# Designing a minibinder for Bartonella phage tail protein E

Target sequence: MTVQTSITHKLLIPVIFEGKEHTTITLQRPKTKDVQAIDKKEGIEQTIAMITRLSEWPHEAVGELDINDLASIGEILESFIKRRDTSTGKPPQNS

Starting binder: QALFPRDPERVRRQMDSFIRLMEEAKRAGDEEKVDAYRRLAAMQLRLRSEALLEEFERRARRIQ

Folding the sequences together gives this model.
Amino acid sequence: MTVQTSITHKLLIPVIFEGKEHTTITLQRPKTKDVQAIDKKEGIEQTIAMITRLSEWPHEAVGELDINDLASIGEILESFIKRRDTSTGKPPQNS
Amino acid sequence: QALFPRDPERVRRQMDSFIRLMEEAKRAGDEEKVDAYRRLAAMQLRLRSEALLEEFERRARRIQ
């Protein structure tokens, strides 16, 4: 496989749904249609809707995510979208 | 870049909604929620408006 199409994130707090404890969530790379589908939503609802689409989790299960897991997943989604906008003003430190 | 609408009024409403969530969490003493909401707001604003991101960061510092 030459292109990674998904990322799996280990949850801080597992979510129980459909009779099973889920300790990870797998997110597919978004397509333009996924971004367009959530365009009208705002705030935290937009993040929840995107996760629901990309993970194929039930909407209710996404709503049970710990808020810190939600924030971390949101940052993962940002990395899928914003790869071209990185500033080069400061190099990483070596120490 | 064009994937996210940049209507300034929509983006400002989004910023304001996160500020309200942070203020509610601060009043409840829930510092983990304050930080999580700040991270989510900053992520969304970086995708849409650098100017509103800067305004958000100024307001968020006063809450934290």
């Amino acid at each position: 496989m030459t292109v990674q199409t998904s990322i799996t994130h280990k949850l801080l707090i597992p979510v129980i749904f459909e009779g099973k404890e889920h300790t990870t969530i797998t997110l597919q790379r978004p397509k333009t249609k996924d971004v367009q589908a959530i365009d009208k939503k705002e705030g935290i609802e937009q993040t929840i809707a995107m996760i629901t689409r990309l993970s194929e989790w039930p909407h209710e299960a996404v709503g049970e995510l710990d808020i810190n897991d939600l924030a971390s997943i949101g940052e993962i989604l940002e990395s899928f979208i914003k790869r071209r906008d990185t500033s080069t003003g400061k190099p990483p430190q070596n120490s | 870049q064009a994937l996210f609408p940049r209507d300034p009024e929509r983006v400002r409403r989004q910023m304001d909604s996160f500020i309200r969530l942070m203020e509610e969490a601060k009043r409840a003493g829930d510092e983990e929620k304050v930080d999580a909401y700040r991270r989510l707001a900053a992520m969304q604003l970086r995708l849409r408006s650098e100017a509103l991101l800067e305004e958000f960061e100024r307001r968020a510092r006063r809450i934290q």

All structures and binding effects here are computed, not measured.

## Pro5 to His, Arg39 to Asn

Binder Pro5, in a loop, rests on target Asp39; Arg39, in helix 2, touches target Ala71, hydrogen-bonds to Ser72 and salt-bridges Glu75. With these swaps, predicted affinity decreases. No reliable pose emerges, but neutral Asn cannot keep the salt bridge. The starting binder remains the reference, our best design so far.

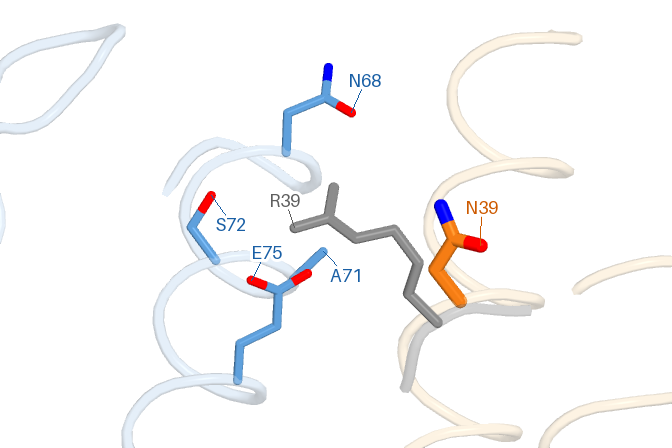
Arg39 to Asn (old side chain gray, new orange) beside target Ala71, Ser72 and Glu75 (blue). Here and below, any dashes link polar atoms that lie close in one sampled model; a bond that most other predictions lack is treated as absent in the text.

## Gln44 to Leu, Arg46 to Glu

In helix 2, Gln44 hydrogen-bonds to target Thr47 and the Gly43 backbone, while Arg46 pairs with target Glu78. The swaps weaken predicted binding. The pose is uncertain; Leu cannot form those hydrogen bonds, and Glu may repel Glu78.

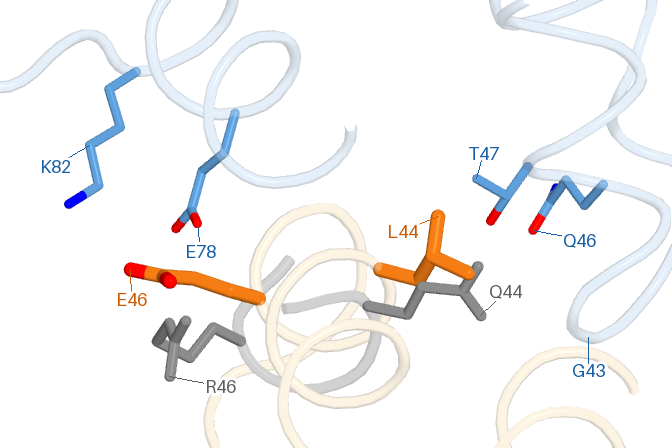
Gln44 to Leu and Arg46 to Glu, with target Gly43, Thr47 and Glu78.

## Glu32 to Ser

Glu32, in helix 2, only grazes target Asn68. The swap is predicted to make the binder more potent than the reference. Ser32 hydrogen-bonds to Asn68, and binder Ala36 now touches it too, suggesting that the shorter side chain allows a closer fit. We keep Ser32.

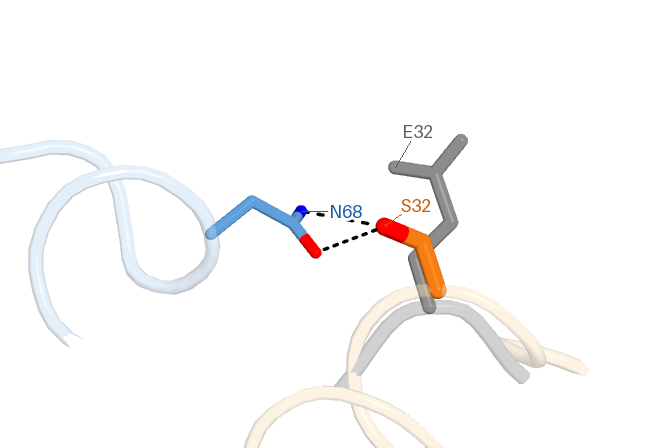
Glu32 to Ser beside target Asn68.

## Arg10 to Lys, Arg39 to His

Binder Arg10, in helix 1, and Arg39 salt-bridge target Glu42 and Glu75, respectively. For this mutant, modelled binding deteriorates sharply. Its placement is unresolved, but short, mostly neutral His probably suits Glu75 poorly.

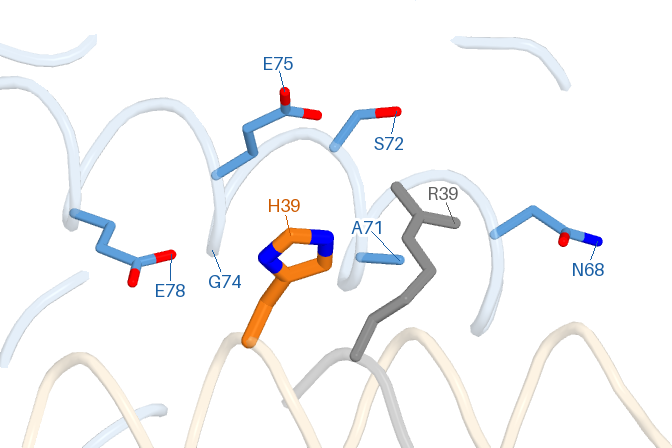
Arg39 to His near target Ser72 and Glu75.

## Gln44 to Asp, Leu45 to Val

Gln44 hydrogen-bonds to target Gly43 and Thr47; its neighbour Leu45 makes no lasting contact. Once both swaps are in, expected affinity is higher. Asp44 retains the Gly43 bond but not Thr47, and binder Tyr37 leaves target Ile44. However, binder Arg6, Leu40 and Arg48 gain target Glu42, Ile67 and the Lys41 backbone, respectively, which may outweigh the losses. Both swaps carry forward.

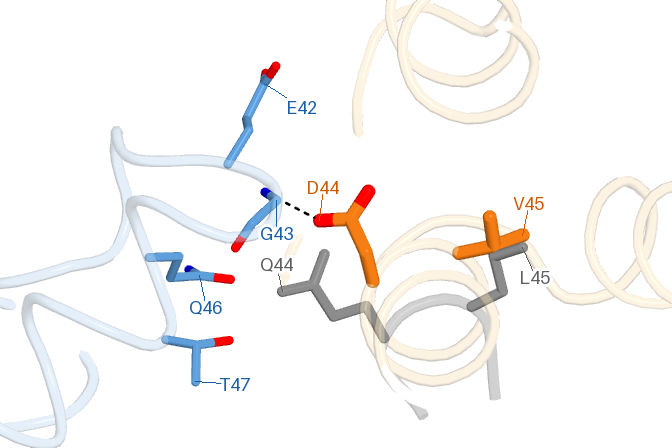
Gln44 to Asp and Leu45 to Val, with target Gly43 and Thr47.

## Arg39 to His, Leu40 to Tyr

Arg39 pairs with target Glu75, and adjacent Leu40 nestles among target Ile44, Ile67, Leu70 and Ala71. With these swaps, predicted affinity falls steeply. No dependable pose results; Tyr may crowd the hydrophobic patch while His sacrifices the charge pair.

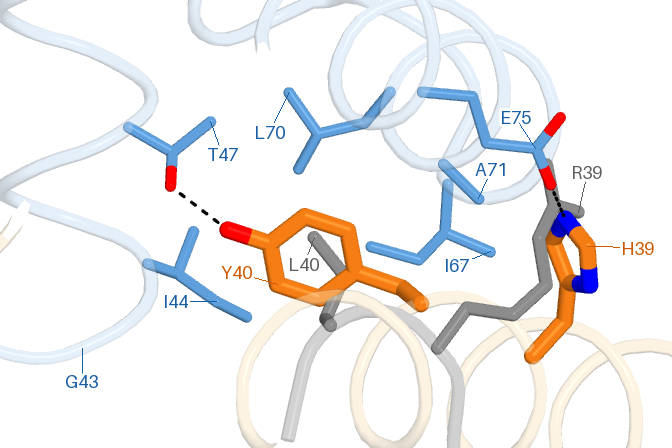
Arg39 to His and Leu40 to Tyr, with target Ile44, Leu70 and Glu75.

## Gln14 to Arg, Leu40 to Phe

Gln14, in helix 1, brushes target Glu42 and Gly43; binder Leu40 occupies the hydrophobic patch. The pair greatly weakens computed binding, leaving the pose uncertain. Both aromatic replacements for Leu40 may be too bulky, though neither is tested alone.

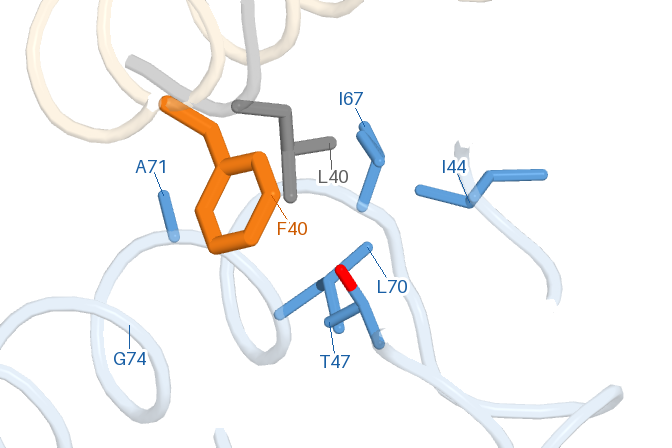
Leu40 to Phe among target Ile44, Ile67, Leu70 and Ala71.

## Leu3 to Gln, Arg10 to Leu, Leu47 to Glu, Arg48 to Val

Loop residue Leu3 touches target Ile81, and Arg10 pairs with target Glu42. In helix 2, Leu47 skims target Gln46 and Glu78, while Arg48 hydrogen-bonds to target Lys41 and Gln46. The swaps are predicted to render the binder far less potent. No trustworthy pose remains; removing arginines and adding Glu plausibly disfavors this acidic surface.

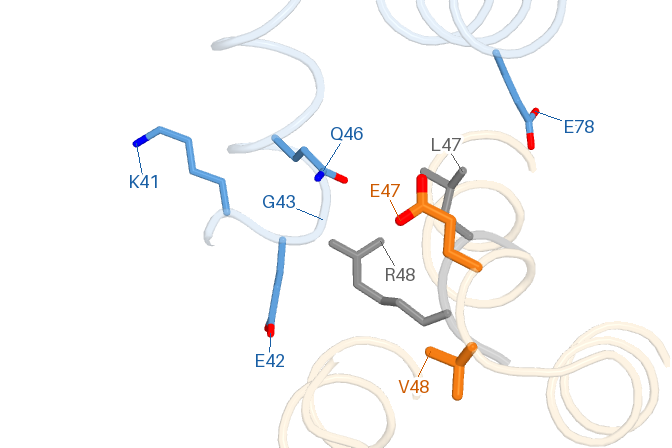
Leu47 to Glu and Arg48 to Val, overlaid on the reference pose near target Glu42, Gln46 and Glu78.

## Phe4 to Asp, Phe18 to Thr, Ser32 to His, Ala36 to Thr

Loop residue Phe4 contacts target Val35 and Asp39; Phe18, in helix 1, covers target Gly43 and Ile44. Binder Ala36 meets target Ile67 and Asn68, with binder Ser32 grazing the latter. Here modelled binding deteriorates severely. Contacts cannot be assigned, but lost hydrophobic packing is a reasonable suspect.

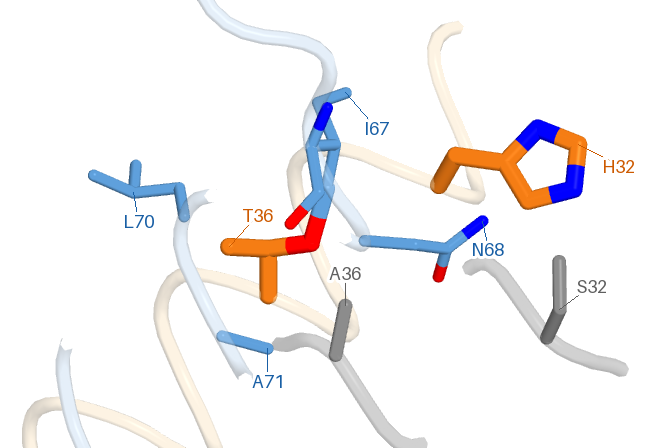
Ser32 to His and Ala36 to Thr near target Ile67 and Asn68.

## Phe4 to Leu, Arg48 to His

Phe4 lies against target Val35 and Asp39; Arg48 engages target Lys41, Glu42 and Gln46. With both swaps in place, expected affinity is higher. Leu4 preserves the packing, and His48 keeps only the Gln46 hydrogen bond. Binder Gln14, Tyr37 and Met43 gain packing against target Gly43, Ile44 and Glu75, respectively, perhaps offsetting the loss of binder Arg6's salt bridge and Asp44's hold on Gly43. This becomes the reference.

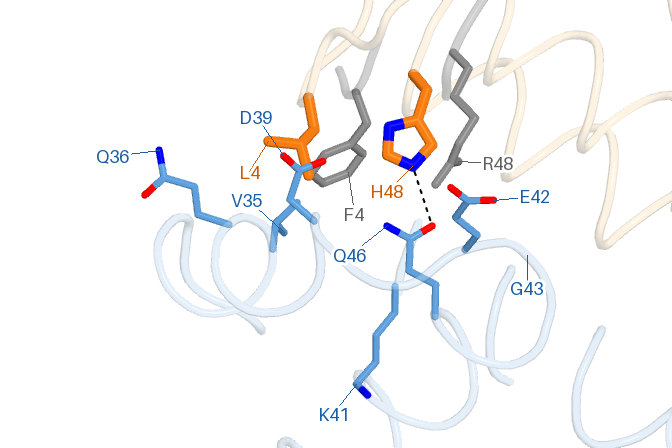
Phe4 to Leu and Arg48 to His, with target Val35, Asp39 and Gln46.

## Ala36 to Glu

Ala36, in helix 2, sits against target Ile67 and Asn68. With this single swap, predicted affinity drops sharply. No clear pose survives, probably because a long, charged side chain cannot fit this close contact.

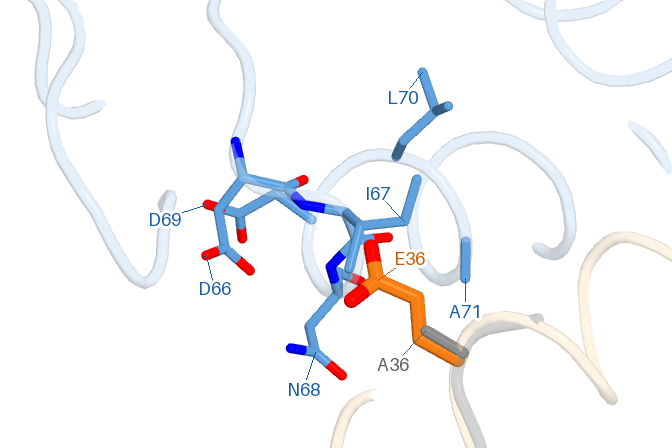
Ala36 to Glu, overlaid on the reference pose beside target Ile67 and Asn68.

## Arg10 to Phe, Leu21 to Phe, Lys33 to Gln, Glu50 to His

Arg10 salt-bridges target Glu42. Leu21 (helix 1) grazes target Ile44, Lys33 (helix 2) grazes target Ile67 and Asn68, and binder Glu50 (helix 3) has no stable partner. The swaps greatly weaken predicted binding. Gln33 settles against Ile67, but Phe10 hardly reaches Glu42, Phe21 and His50 hold no contacts, and binder Gln14 and Tyr37 lose packing. The missing salt bridge likely contributes.

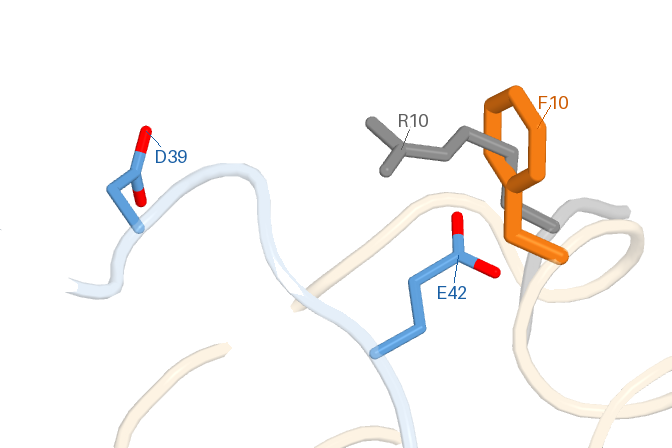
Arg10 to Phe near target Asp39 and Glu42.

## Arg10 to Tyr, Gln14 to Arg

Both binder residues contact target Glu42, and Gln14 also meets target Gly43. The swaps are expected to leave the binder much less potent. The pose is unsettled; apparently, a positive charge moved one helical turn does not replace Arg10.

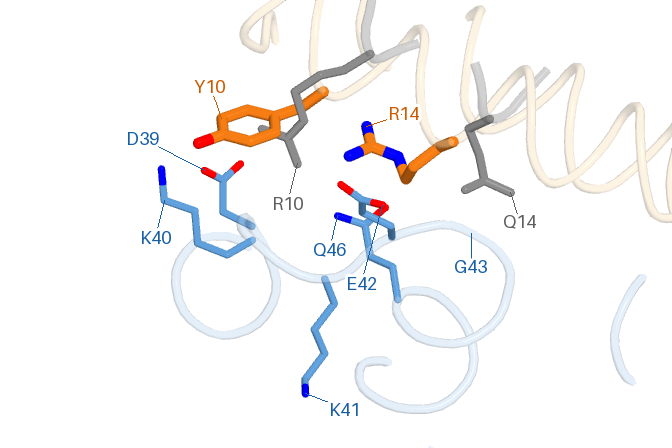
Arg10 to Tyr and Gln14 to Arg near target Glu42 and Gly43.

## Ala36 to Leu, His48 to Gln

Ala36 abuts target Ile67 and Asn68; His48 hydrogen-bonds to target Gln46. For this pair, computed binding deteriorates greatly. There is no reliable pose, but crowding at position 36 would fit the Thr, Glu and Leu mutants alike.

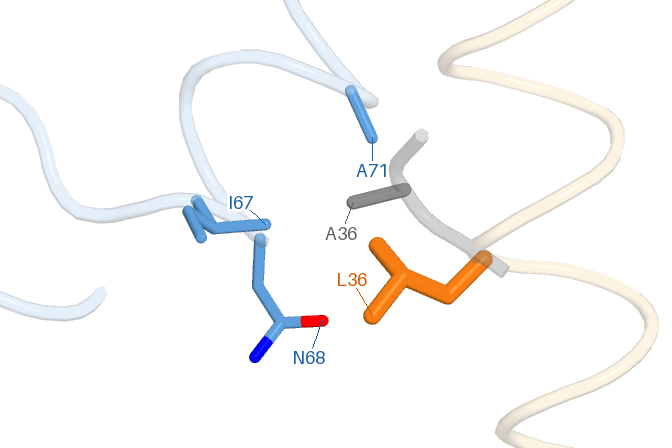
Ala36 to Leu beside target Ile67, Asn68 and Ala71.

## Arg46 to Tyr

Arg46 salt-bridges target Glu78, close to the like charge of target Lys82. Once Tyr is in, predicted affinity is far lower. Tyr46 leans on Lys82 instead, and binder Met43 loses target Glu75. The salt bridge seems worth more than relief from repulsion.

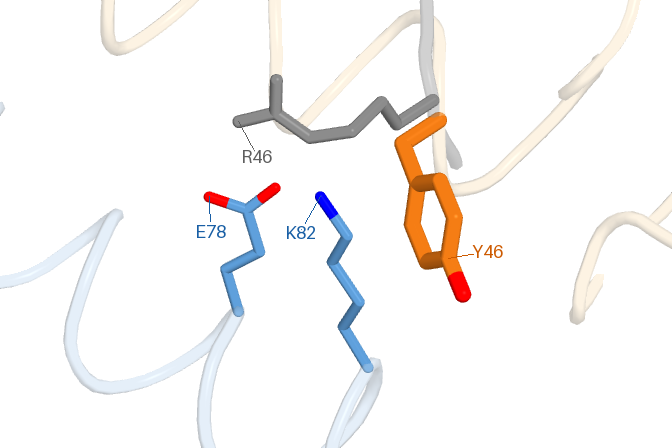
Arg46 to Tyr with target Glu78 and Lys82.

## Ala2 to Asn, Asp7 to Ser, Ser49 to Asn, Glu50 to Pro

Binder Glu50 begins helix 3 and the others lie in loops; none steadily touches the target. With these swaps, predicted affinity increases. The new residues also lack lasting contacts, but binder Arg6 regains its salt bridge to target Glu42. Reduced negative charge or altered loop shape may help indirectly. All four are kept.

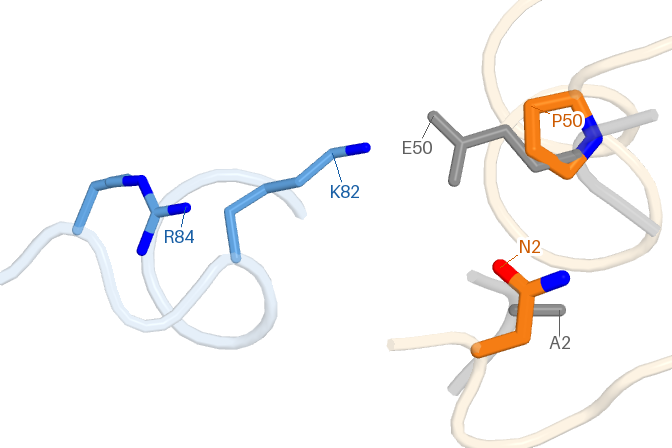
Ala2 to Asn and Glu50 to Pro, with target Lys82 and Arg84.

## Phe18 to Val, Ser32 to His

Phe18 covers target Gly43 and Ile44, and Ser32 hydrogen-bonds to target Asn68. The swaps weaken modelled binding. Val18 loses contact, presumably being too short; His32 merely brushes Asn68, and binder Met43 leaves target Glu78.

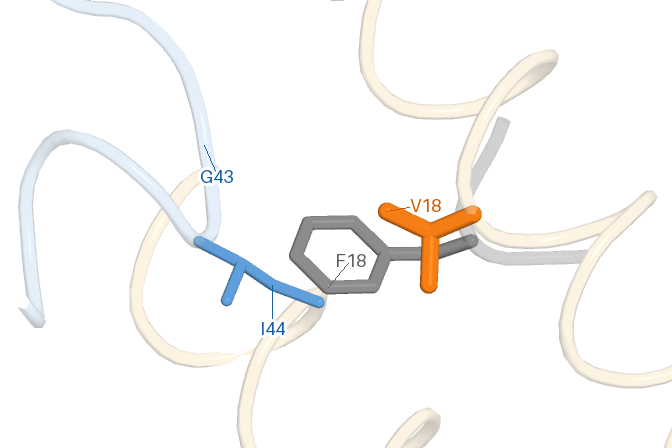
Phe18 to Val near target Gly43 and Ile44.

## Asp44 to Lys, Arg46 to Lys

Asp44 now only skims target Gly43 and Gln46, while Arg46 pairs with target Glu78. The swaps are predicted to make the binder far less potent. Yet Lys46 keeps the salt bridge, and Lys44 hydrogen-bonds to target Gly43, Gln46 and Thr47. Although binder Met43 loses target Ala71, the contacts do not explain this result.

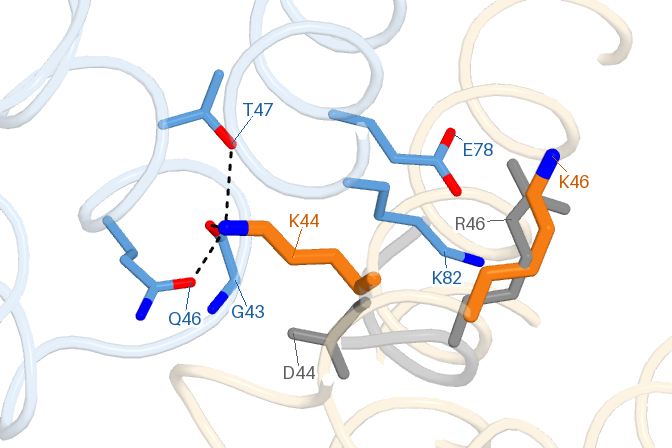
Asp44 to Lys and Arg46 to Lys, with target Gln46, Thr47 and Glu78.

## Leu3 to Ala, Met43 to Arg

Leu3 touches target Val35; Met43, in helix 2, spans target Ala71, Gly74, Glu75 and Glu78. Relative to the reference, computed binding deteriorates sharply. Ala3 loses contact, and Arg43 hydrogen-bonds to the Gly74 backbone but abandons Ala71 and Glu75. Binder Arg6, Leu40 and His48 also lose contacts, suggesting a wider disturbance.

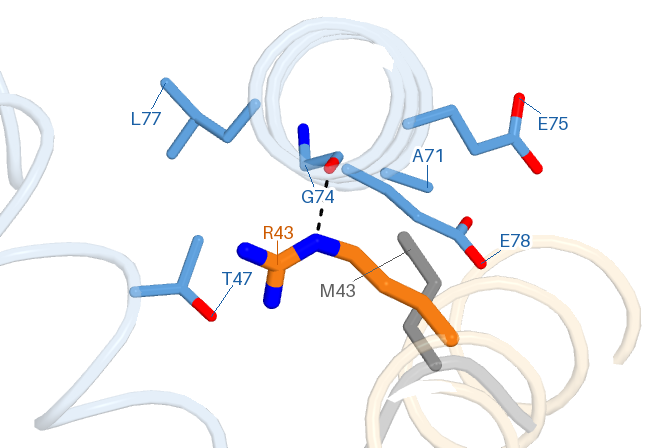
Met43 to Arg among target Ala71, Gly74, Glu75 and Glu78.

## What this target wants from a binder

The best design, predicted to bind far better than the start, carries Ala2 to Asn, Phe4 to Leu, Asp7 to Ser, Glu32 to Ser, Gln44 to Asp, Leu45 to Val, Arg48 to His, Ser49 to Asn and Glu50 to Pro.

Final binder: QNLLPRSPERVRRQMDSFIRLMEEAKRAGDESKVDAYRRLAAMDVRLHNPALLEEFERRARRIQ

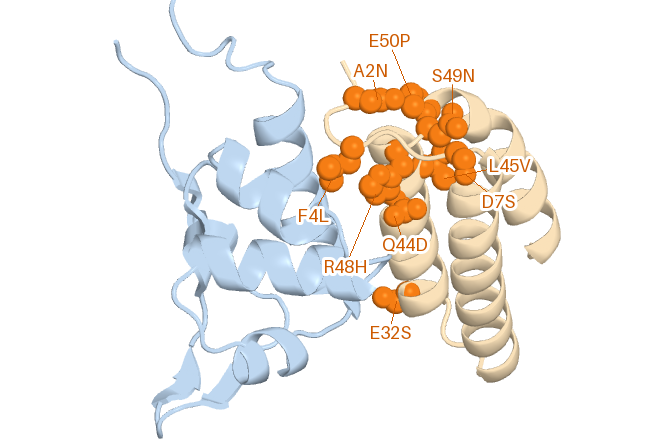
The final complex, with target pale blue, binder pale orange and changed side chains as orange spheres.

The predictions favor a hydrophobic centre: binder Phe18, Tyr37 and Leu40 around target Ile44, Met43 along target Ala71 to Glu78, and a small Ala36 against target Ile67. Binder Leu3 and Leu4 cover target Val35.

Around this centre, they favor arginines at binder positions 6 and 10 for target Glu42, 39 for Glu75 and 46 for Glu78. Binder Ser32 and His48 supply hydrogen bonds to target Asn68 and Gln46.

They disfavor larger residues at binder position 36, aromatics at 40, a smaller residue at 18, Arg at 43, and replacing Arg10, Arg39 or Arg46. Only Glu32 to Ser, Ala36 to Glu and Arg46 to Tyr are tested alone, so the other preferences are inferred from contacts and combined swaps.